# A helical minibinder against a Chryseobacterium enoyl-CoA hydratase

The target was putative enoyl-CoA hydratase 1 from Chryseobacterium. Its site was a stretch of β-strands and flanking loops, where hydrophobic side chains lay among charged and polar ones.

Target sequence: MIIIHNFNEYKSFEGQIIGTSPWYLIDQNQINLFADATLDHQWIHTDKQRSEDEGPFGSTIAHGYLTLSLIPFLWKQIANVRNVKMEINYGIENFKFGQAVPVNSEVRLQATVRSVNDLKGTIKVIIEARLLIRNQVKPAYIGDVIFLYQFL

Starting binder, 85 residues long: SLQDKIEDLQEEAMEKLQKLVKKGKITEKELIKIFEKIMKEVVAKAIELAKKAGQKLIDVVVDFVKDDLNDILEDLLEEIKKQNQ

Here is the predicted structure of the unmutated complex.
């Protein structure tokens, strides 16, 4: 875990791979909770029997948006940004889903700092996020996430 | 990108190790010995790639590569145990 105390420290990591999160298990219970929360009950996510019998993956799969939604949690396992008055999940850019994530897969986030800019006291940070799947070569996704910060 | 080159390096190493286990003629001790050689080679290449790319946090790259390869070894050792039962 990297500790970042201020803008100048954050800026010093521009262009750097700064870490990876621990492995995180995505189970069917979490997938079902996400389906309920988002009203997305497509059978490939929630119907075990049909997914095994008819689906292209041999199991249910996590929603792509569930795997995306894990980024704030996984990111905090890589970087501890201190002295923060405000932190906002501002945006997503250049993002494409790739490899499907079967139920009971383990995933981890690899993070690279693309840019850190001070916009008149609001710090805009762009992180490249690669979500890796244990024992698979291809990532679940690659894309950029944007965090906004104000330091104390 | 450095990240893409590291992924390719890890993929190559994983495929080599998987082929050894798939043949079903390797012991755990033999796999660990070959793994140690592969680990040294992959880490050295990853450091070289990182330096060429301007990566300053070399330990972050080394730690990630080592963790990934150790996870692969752990899974392959479990597979050998199943083959011997």
């Amino acid at each position: 875990m990297i500790i970042i105390h201020n803008f100048n420290e954050y800026k010093s990591f521009e262009g750097q791979i700064i870490g990876t999160s621990p492995w995180y298990l995505i189970d069917q219970n979490q997938i079902n909770l996400f389906a309920d929360a988002t009203l997305d009950h497509q059978w490939i996510h929630t119907d075990k029997q049909r997914s095994e019998d008819e689906g292209p993956f041999g199991s249910t799969i996590a929603h792509g948006y569930l795997t995306l939604s894990l980024i704030p949690f996984l990111w905090k396992q890589i970087a501890n940004v201190r002295n923060v008055k405000m932190e906002i999940n501002y945006g997503i850019e250049n993002f494409k889903f790739g490899q499907a994530v079967p139920v009971n897969s383990e995933v981890r986030l690899q993070a690279t700092v693309r840019s850190v800019n001070d916009l008149k006291g609001t710090i805009k940070v762009i992180i490249e996020a690669r979500l890796l799947i244990r024992n698979q070569v291809k990532p679940a996704y690659i894309g950029d996430v944007i965090f906004l910060y104000q330091f104390l | 990108s450095l990240q893409d080159k590291i992924e390719d390096l890890q993929e190559e190493a994983m495929e080599k190790l998987q082929k050894l286990v798939k043949k079903g003629k390797i012991t755990e001790k033999e796999l660990i010995k070959i793994f140690e050689k592969i680990m040294k080679e992959v880490v050295a290449k990853a450091i070289e790639l990182a330096k060429k790319a301007g990566q300053k946090l070399i330990d972050v790259v080394v730690d990630f590569v080592k963790d990934d390869l150790n996870d692969i070894l752990e899974d392959l050792l479990e597979e050998i145990k199943k083959q011997n039962q």

Every structure and binding outcome described here was computed, and none was measured.

At the start, binder helix 1 ran past target Ile17, Arg130 and Val137. The binder loop from Gly54 to Leu57 formed hydrogen bonds with target Gln16 and Ile17, and helix 3 stretched from target Ile18 to Arg134 and Asn135. Each round mutated the baseline, meaning the best design up to that point, and was compared with it.

## Helix 1 beside target Val137

Round 1 tried E11W, replacing a helix 1 glutamate that rested against target Val137. The mutation made no appreciable difference to predicted complex formation and was not kept. The tryptophan spread over target Asn135, Gln136 and Val137 and hydrogen-bonded to the Val137 backbone, while binder Met14 lost its contact with that valine. The gain and the loss may have cancelled.

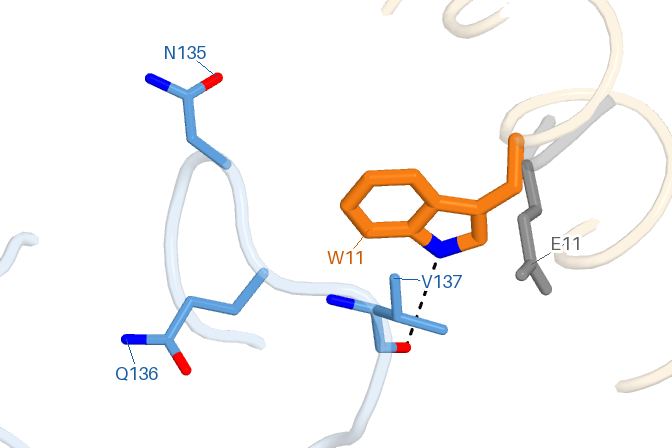
E11W near target Asn135, Gln136 and Val137, with the old side chain in gray, the new one in orange and target residues in blue. The close-ups each come from a single predicted structure, whose polar contacts are dashed; only those that persist from model to model count as bonds in the text.

Round 2 moved a turn along the helix with M14F, where the methionine also leaned on target Val137. Binding was predicted to be neither stronger nor weaker, so methionine stayed. The phenylalanine found no lasting partner on the target, suggesting that the original contact had contributed little.

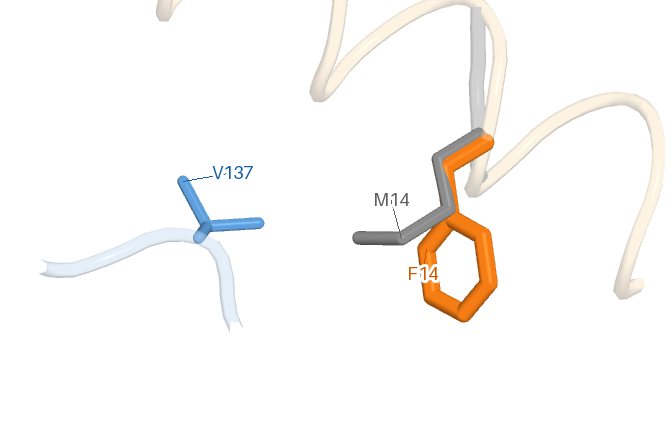
M14F shown with target Val137.

## Around target Gln16, Ile17 and Ile18

Round 3 made K56N in the binder loop, where the lysine touched target Gln16 and formed a backbone hydrogen bond with it. With this mutation in the baseline, modelled binding held steady, and it was not adopted. Asparagine preserved both interactions, and binder Phe64 picked up a contact with target Arg108. A backbone hydrogen bond needs no particular side chain, which probably explained the tolerance.

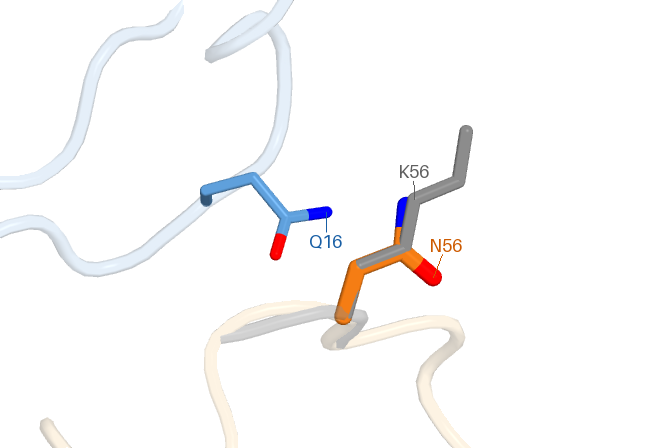
K56N shown with target Gln16.

Round 4 combined I6W/V60W/D67Y. Binder Ile6, in helix 1, had no regular target contact; in helix 3, Val60 sat against target Ile17 and Ile18, and Asp67 grazed target Arg108. Against the baseline, the computed outcome was strongly negative for binding, and the set was discarded. The variant could not be placed reliably on the target, leaving no new contacts to interpret. Crowding by tryptophan at position 60 was a plausible cause, but the three mutations could not be separated.

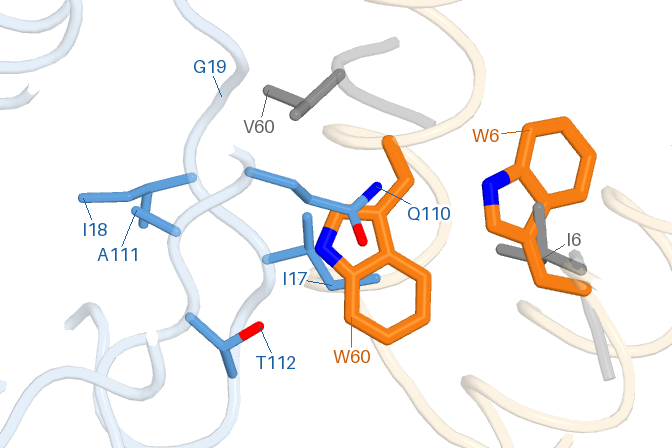
V60W and I6W laid onto the baseline's pose, with target Ile17, Ile18, Gly19, Gln110, Ala111 and Thr112.

Round 5 introduced Q3P near the start of helix 1. The glutamine had touched target Ile17 and Arg130 and hydrogen-bonded to target Thr112 and Glu128. The predicted consequence for complex formation was a gain, and this design became the baseline. Proline kept the contacts with Ile17 and Arg130 but gave up the hydrogen bonds, while binder Glu7 gained a salt bridge to target Lys138. Proline often suits the first turn of a helix, so it may have steadied the binder's tip while presenting a compact nonpolar surface.

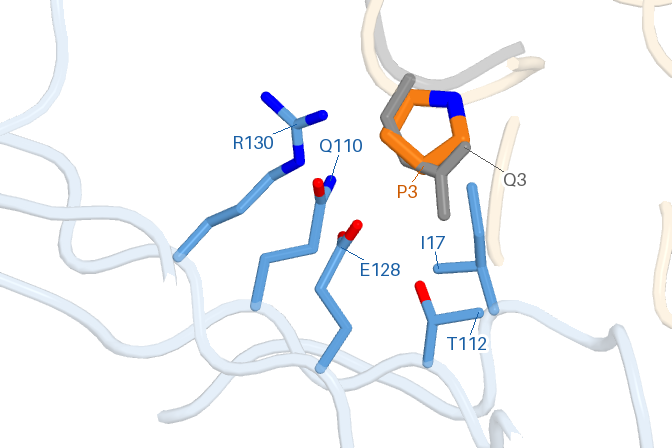
Q3P among target Ile17, Gln110, Thr112, Glu128 and Arg130.

## Helix 3 and the loop leading into it

Round 6 tested K19A/F64L/D75E. Binder Lys19, in helix 1, had no persistent target contact. In helix 3, Phe64 lay across target Thr20, Arg108, Gln110 and Leu132, while Asp75 touched and hydrogen-bonded to target Asn135. The expected effect was stronger binding, and all three mutations were carried forward.

Binder Ala19 still had no partner, Leu64 touched only target Gln110, and Glu75 met target Asn135 without the hydrogen bond. The binder also lost contacts from Met14, Asp71 and Glu74 to target Asn135, Trp23 and Arg134, respectively. These sparser contacts did not explain the gain. Each new residue generally favors a helix more than the one it replaced, which may have helped, but none could be credited alone.

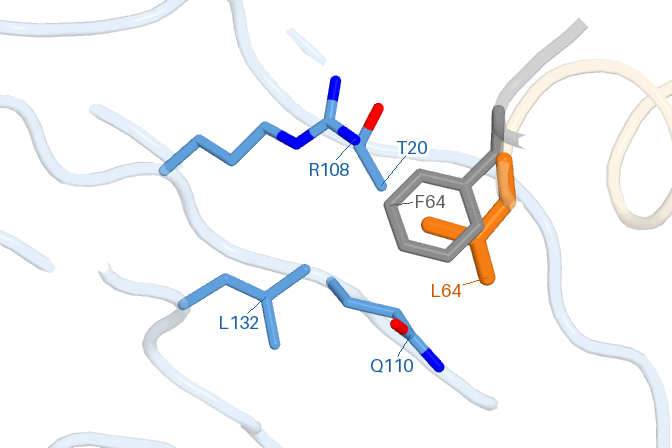
F64L facing target Thr20, Arg108, Gln110 and Leu132.

Round 7 returned to the binder loop with K56R, where the lysine still had its contact and backbone hydrogen bond with target Gln16. When arginine entered the baseline, predicted binding stayed level, so lysine was retained. Arginine kept those interactions and added a hydrogen bond to the backbone of target Ser12. As with asparagine, the main chain seemed to matter more than the side chain.

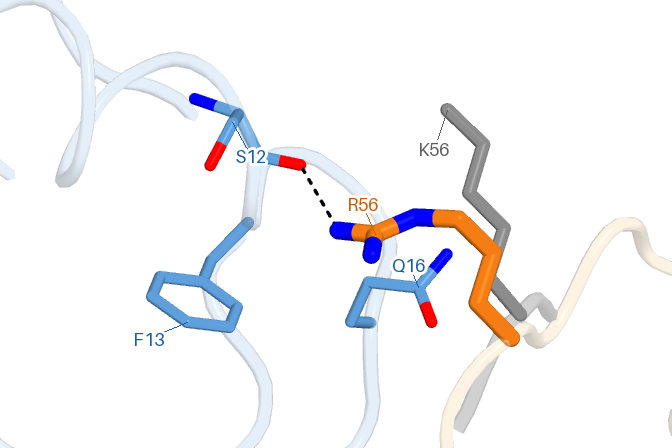
K56R beside target Ser12, Phe13 and Gln16.

Round 8 applied E11L/V60L/K81R. Binder Glu11 touched target Val137 and formed a salt bridge with target Lys138, binder Val60 rested on target Ile17 and Ile18, and Lys81, late in helix 3, had no stable target contact. Compared with the baseline, computed binding was worse, and the set was dropped.

Binder Leu11 kept only the Val137 contact, and Leu60 shifted to target Ile18 and Gly19. In the binder loop, Gln55 lost its contact with target Gln16, and Leu57 lost both its contact with target Phe13 and its backbone hydrogen bond to Gln16. The longer side chain at position 60 may have pried the loop away, although this round could not isolate it.

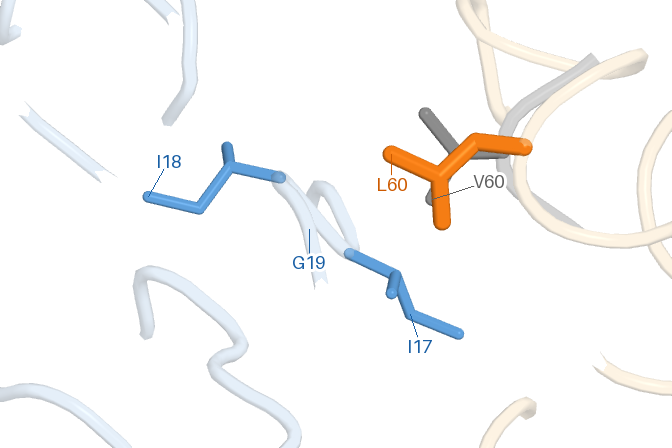
V60L beside target Ile17, Ile18 and Gly19.

Round 9 tried V60L alone, again replacing the valine seated on target Ile17 and Ile18. The consequence was a large loss in predicted complex formation, and valine stayed. No dependable binding arrangement emerged. Together with the earlier leucine and tryptophan variants, this suggested that the spot had room for a short, branched side chain and little more. The contacts did not explain why leucine fared worse alone than in combination.

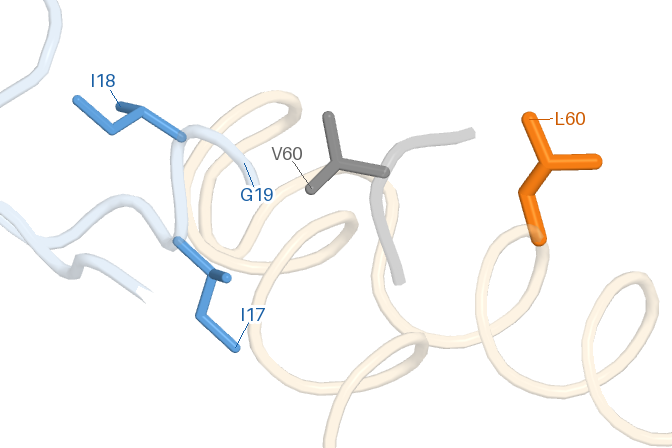
V60L laid onto the baseline's pose, with target Ile17, Ile18 and Gly19.

Round 10 made D68T in helix 3, where the aspartate only brushed target Arg108. The predicted effect was stronger binding, and the mutation joined the baseline. Threonine made just glancing contact with target Arg108 and Val137, while binder Gln10 settled against that valine. Such small changes offered no firm explanation. Removing a charge that lacked a good partner might have made it less costly to shed water at the interface.

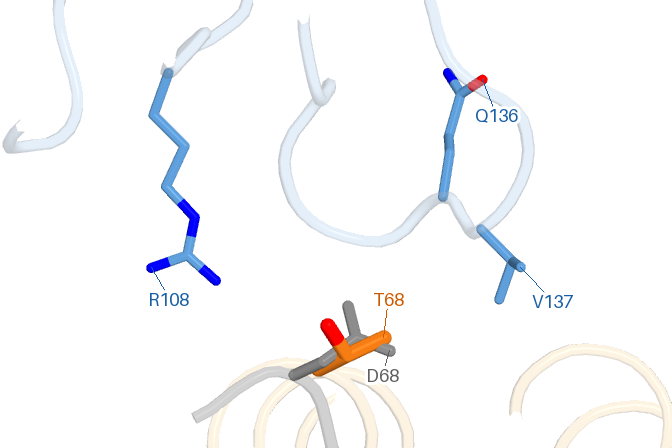
D68T near target Arg108, Gln136 and Val137.

## Helices 1 and 2

Round 11 tested E11L by itself, at a point when the glutamate formed a salt bridge with target Lys138. On its introduction into the baseline, modelled binding held steady, and glutamate was kept. Leucine traded the salt bridge for a nonpolar contact with target Val137, apparently an even exchange. This also supported V60L as the main cause of the loss in round 8.

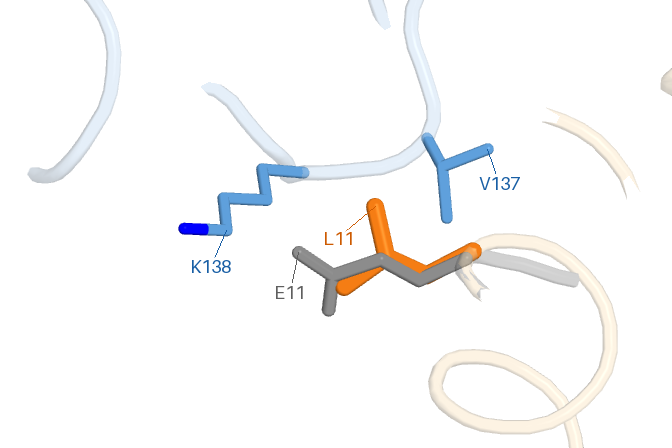
E11L beside target Val137 and Lys138.

Round 12 made I34V in helix 2, where the isoleucine had no sustained contact with the target. The computed comparison with the baseline was flat for binding, and the mutation was left out. Valine made no lasting contact either, so trimming a carbon there probably left the binding face undisturbed.

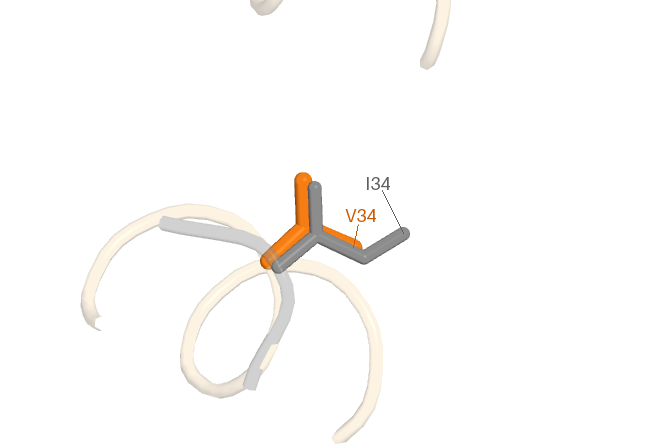
I34V, with no target residue near enough to be drawn.

Round 13 tried Q10R, replacing the helix 1 glutamine that lay against target Val137. Predicted complex formation was essentially unchanged, and glutamine remained. Arginine merely skimmed target Leu132 and Gln136, while binder Val60 added a contact with target Gly19. The glutamine's contact therefore seemed dispensable, and unlikely to account by itself for the gain in round 10.

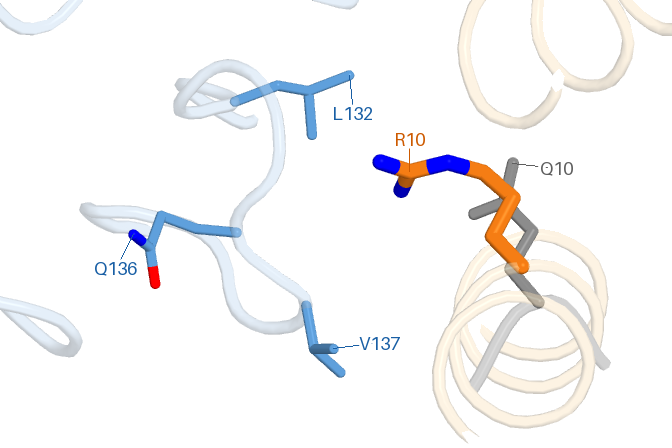
Q10R near target Leu132, Gln136 and Val137.

## The middle of helix 3

Round 14 introduced D71S, where the binder's aspartate formed a salt bridge with target Arg134. Binding was expected to be neither stronger nor weaker, and the baseline stood. Serine instead hydrogen-bonded to target Asn135, including its backbone. One polar interaction apparently could stand in for another along this target loop.

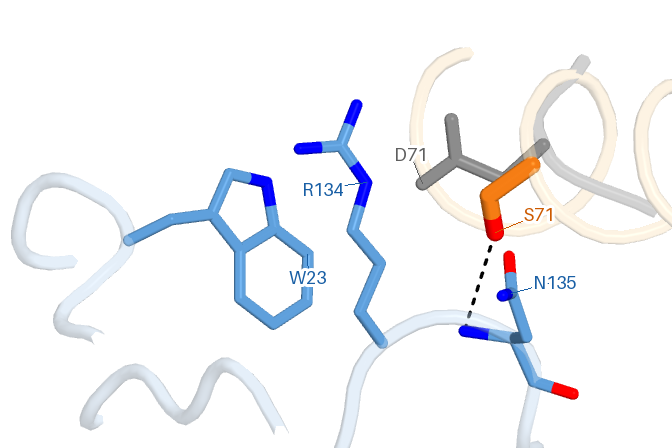
D71S near target Trp23, Arg134 and Asn135.

Round 15 made L64I, changing the leucine that touched target Gln110. With isoleucine in the baseline, predicted binding stayed about the same, so leucine was retained. Isoleucine kept that contact and also reached target Thr20. This position seemed to accept either branching pattern in a medium-sized aliphatic side chain.

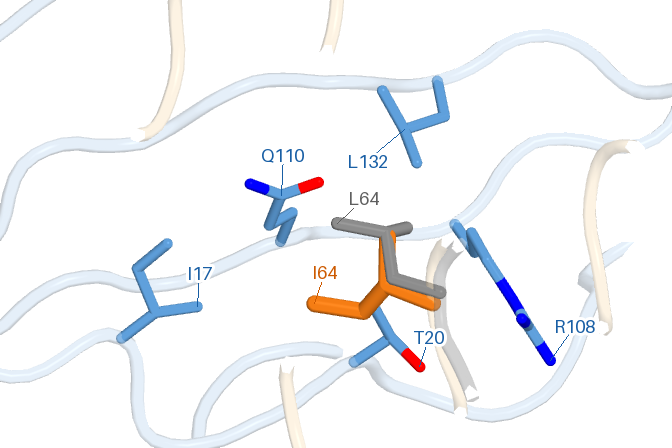
L64I among target Ile17, Thr20, Arg108, Gln110 and Leu132.

## Helix 1 opposite target Arg130 and Lys138

Round 16 tested E7Y, where the binder's glutamate formed a salt bridge with target Arg130. Relative to the baseline, the computed outcome was negative for binding, and the mutation was rejected. Tyrosine lay against target Val137, and the salt bridge was gone. Binder Gln10 lost its contact with Val137, binder Glu11 lost its bridge to target Lys138, and binder Pro3 exchanged target Glu128 for Thr112. The missing charge, the added bulk or both may have unsettled helix 1.

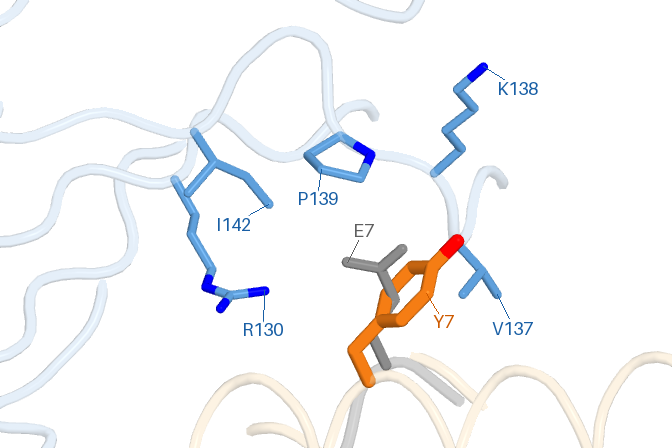
E7Y with target Arg130, Val137, Lys138, Pro139 and Ile142.

Round 17 made the same substitution a turn away, E11Y, at the glutamate paired with target Lys138. It had no clear consequence for predicted complex formation and was not kept. Tyrosine rested against target Val137 and Lys138. As with tryptophan and leucine at this position, the new surface contact seemed to be worth about as much as what it replaced.

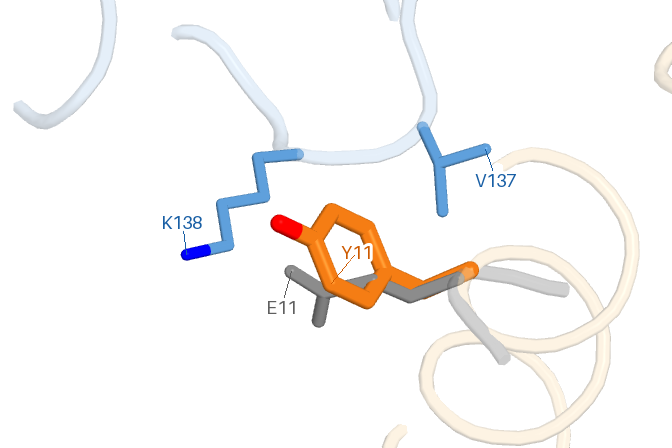
E11Y beside target Val137 and Lys138.

## The interface as a whole

The best design overall was the baseline set in round 10, carrying Q3P/K19A/F64L/D68T/D75E. Its predicted binding was far better than that of the starting design, and its interface was modelled with confidence.

Final binder sequence: SLPDKIEDLQEEAMEKLQALVKKGKITEKELIKIFEKIMKEVVAKAIELAKKAGQKLIDVVVDLVKDTLNDILEELLEEIKKQNQ

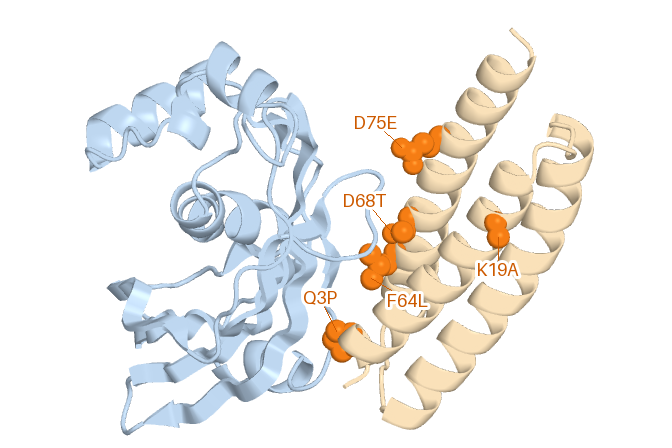
The whole final complex, with the target in pale blue, the binder in pale orange and the side chains that differ from the start as orange spheres.

The predictions favored a close fit around target Gln16, Ile17 and Ile18. The binder loop from Gly54 to Leu57 supplied backbone hydrogen bonds there, with lysine, asparagine or arginine all acceptable at position 56, while Val60 supplied a small, branched hydrophobic side chain. In helix 1, they favored Pro3 against target Ile17 and Arg130, and an acidic Glu7 paired with that arginine. Binder Asp4 shared the same partner but was never varied.

Along helix 3, the preferred design had threonine rather than aspartate at position 68. Leucine and isoleucine served about equally at position 64, though the move away from phenylalanine was tested only together with Ala19 and Glu75. Binder positions 10, 11, 14, 34 and 71 accepted the individual substitutions tried without predicted benefit, even when new contacts appeared. Above all, the predictions argued against enlarging binder Val60, and against replacing Glu7 with a bulky, uncharged side chain such as tyrosine.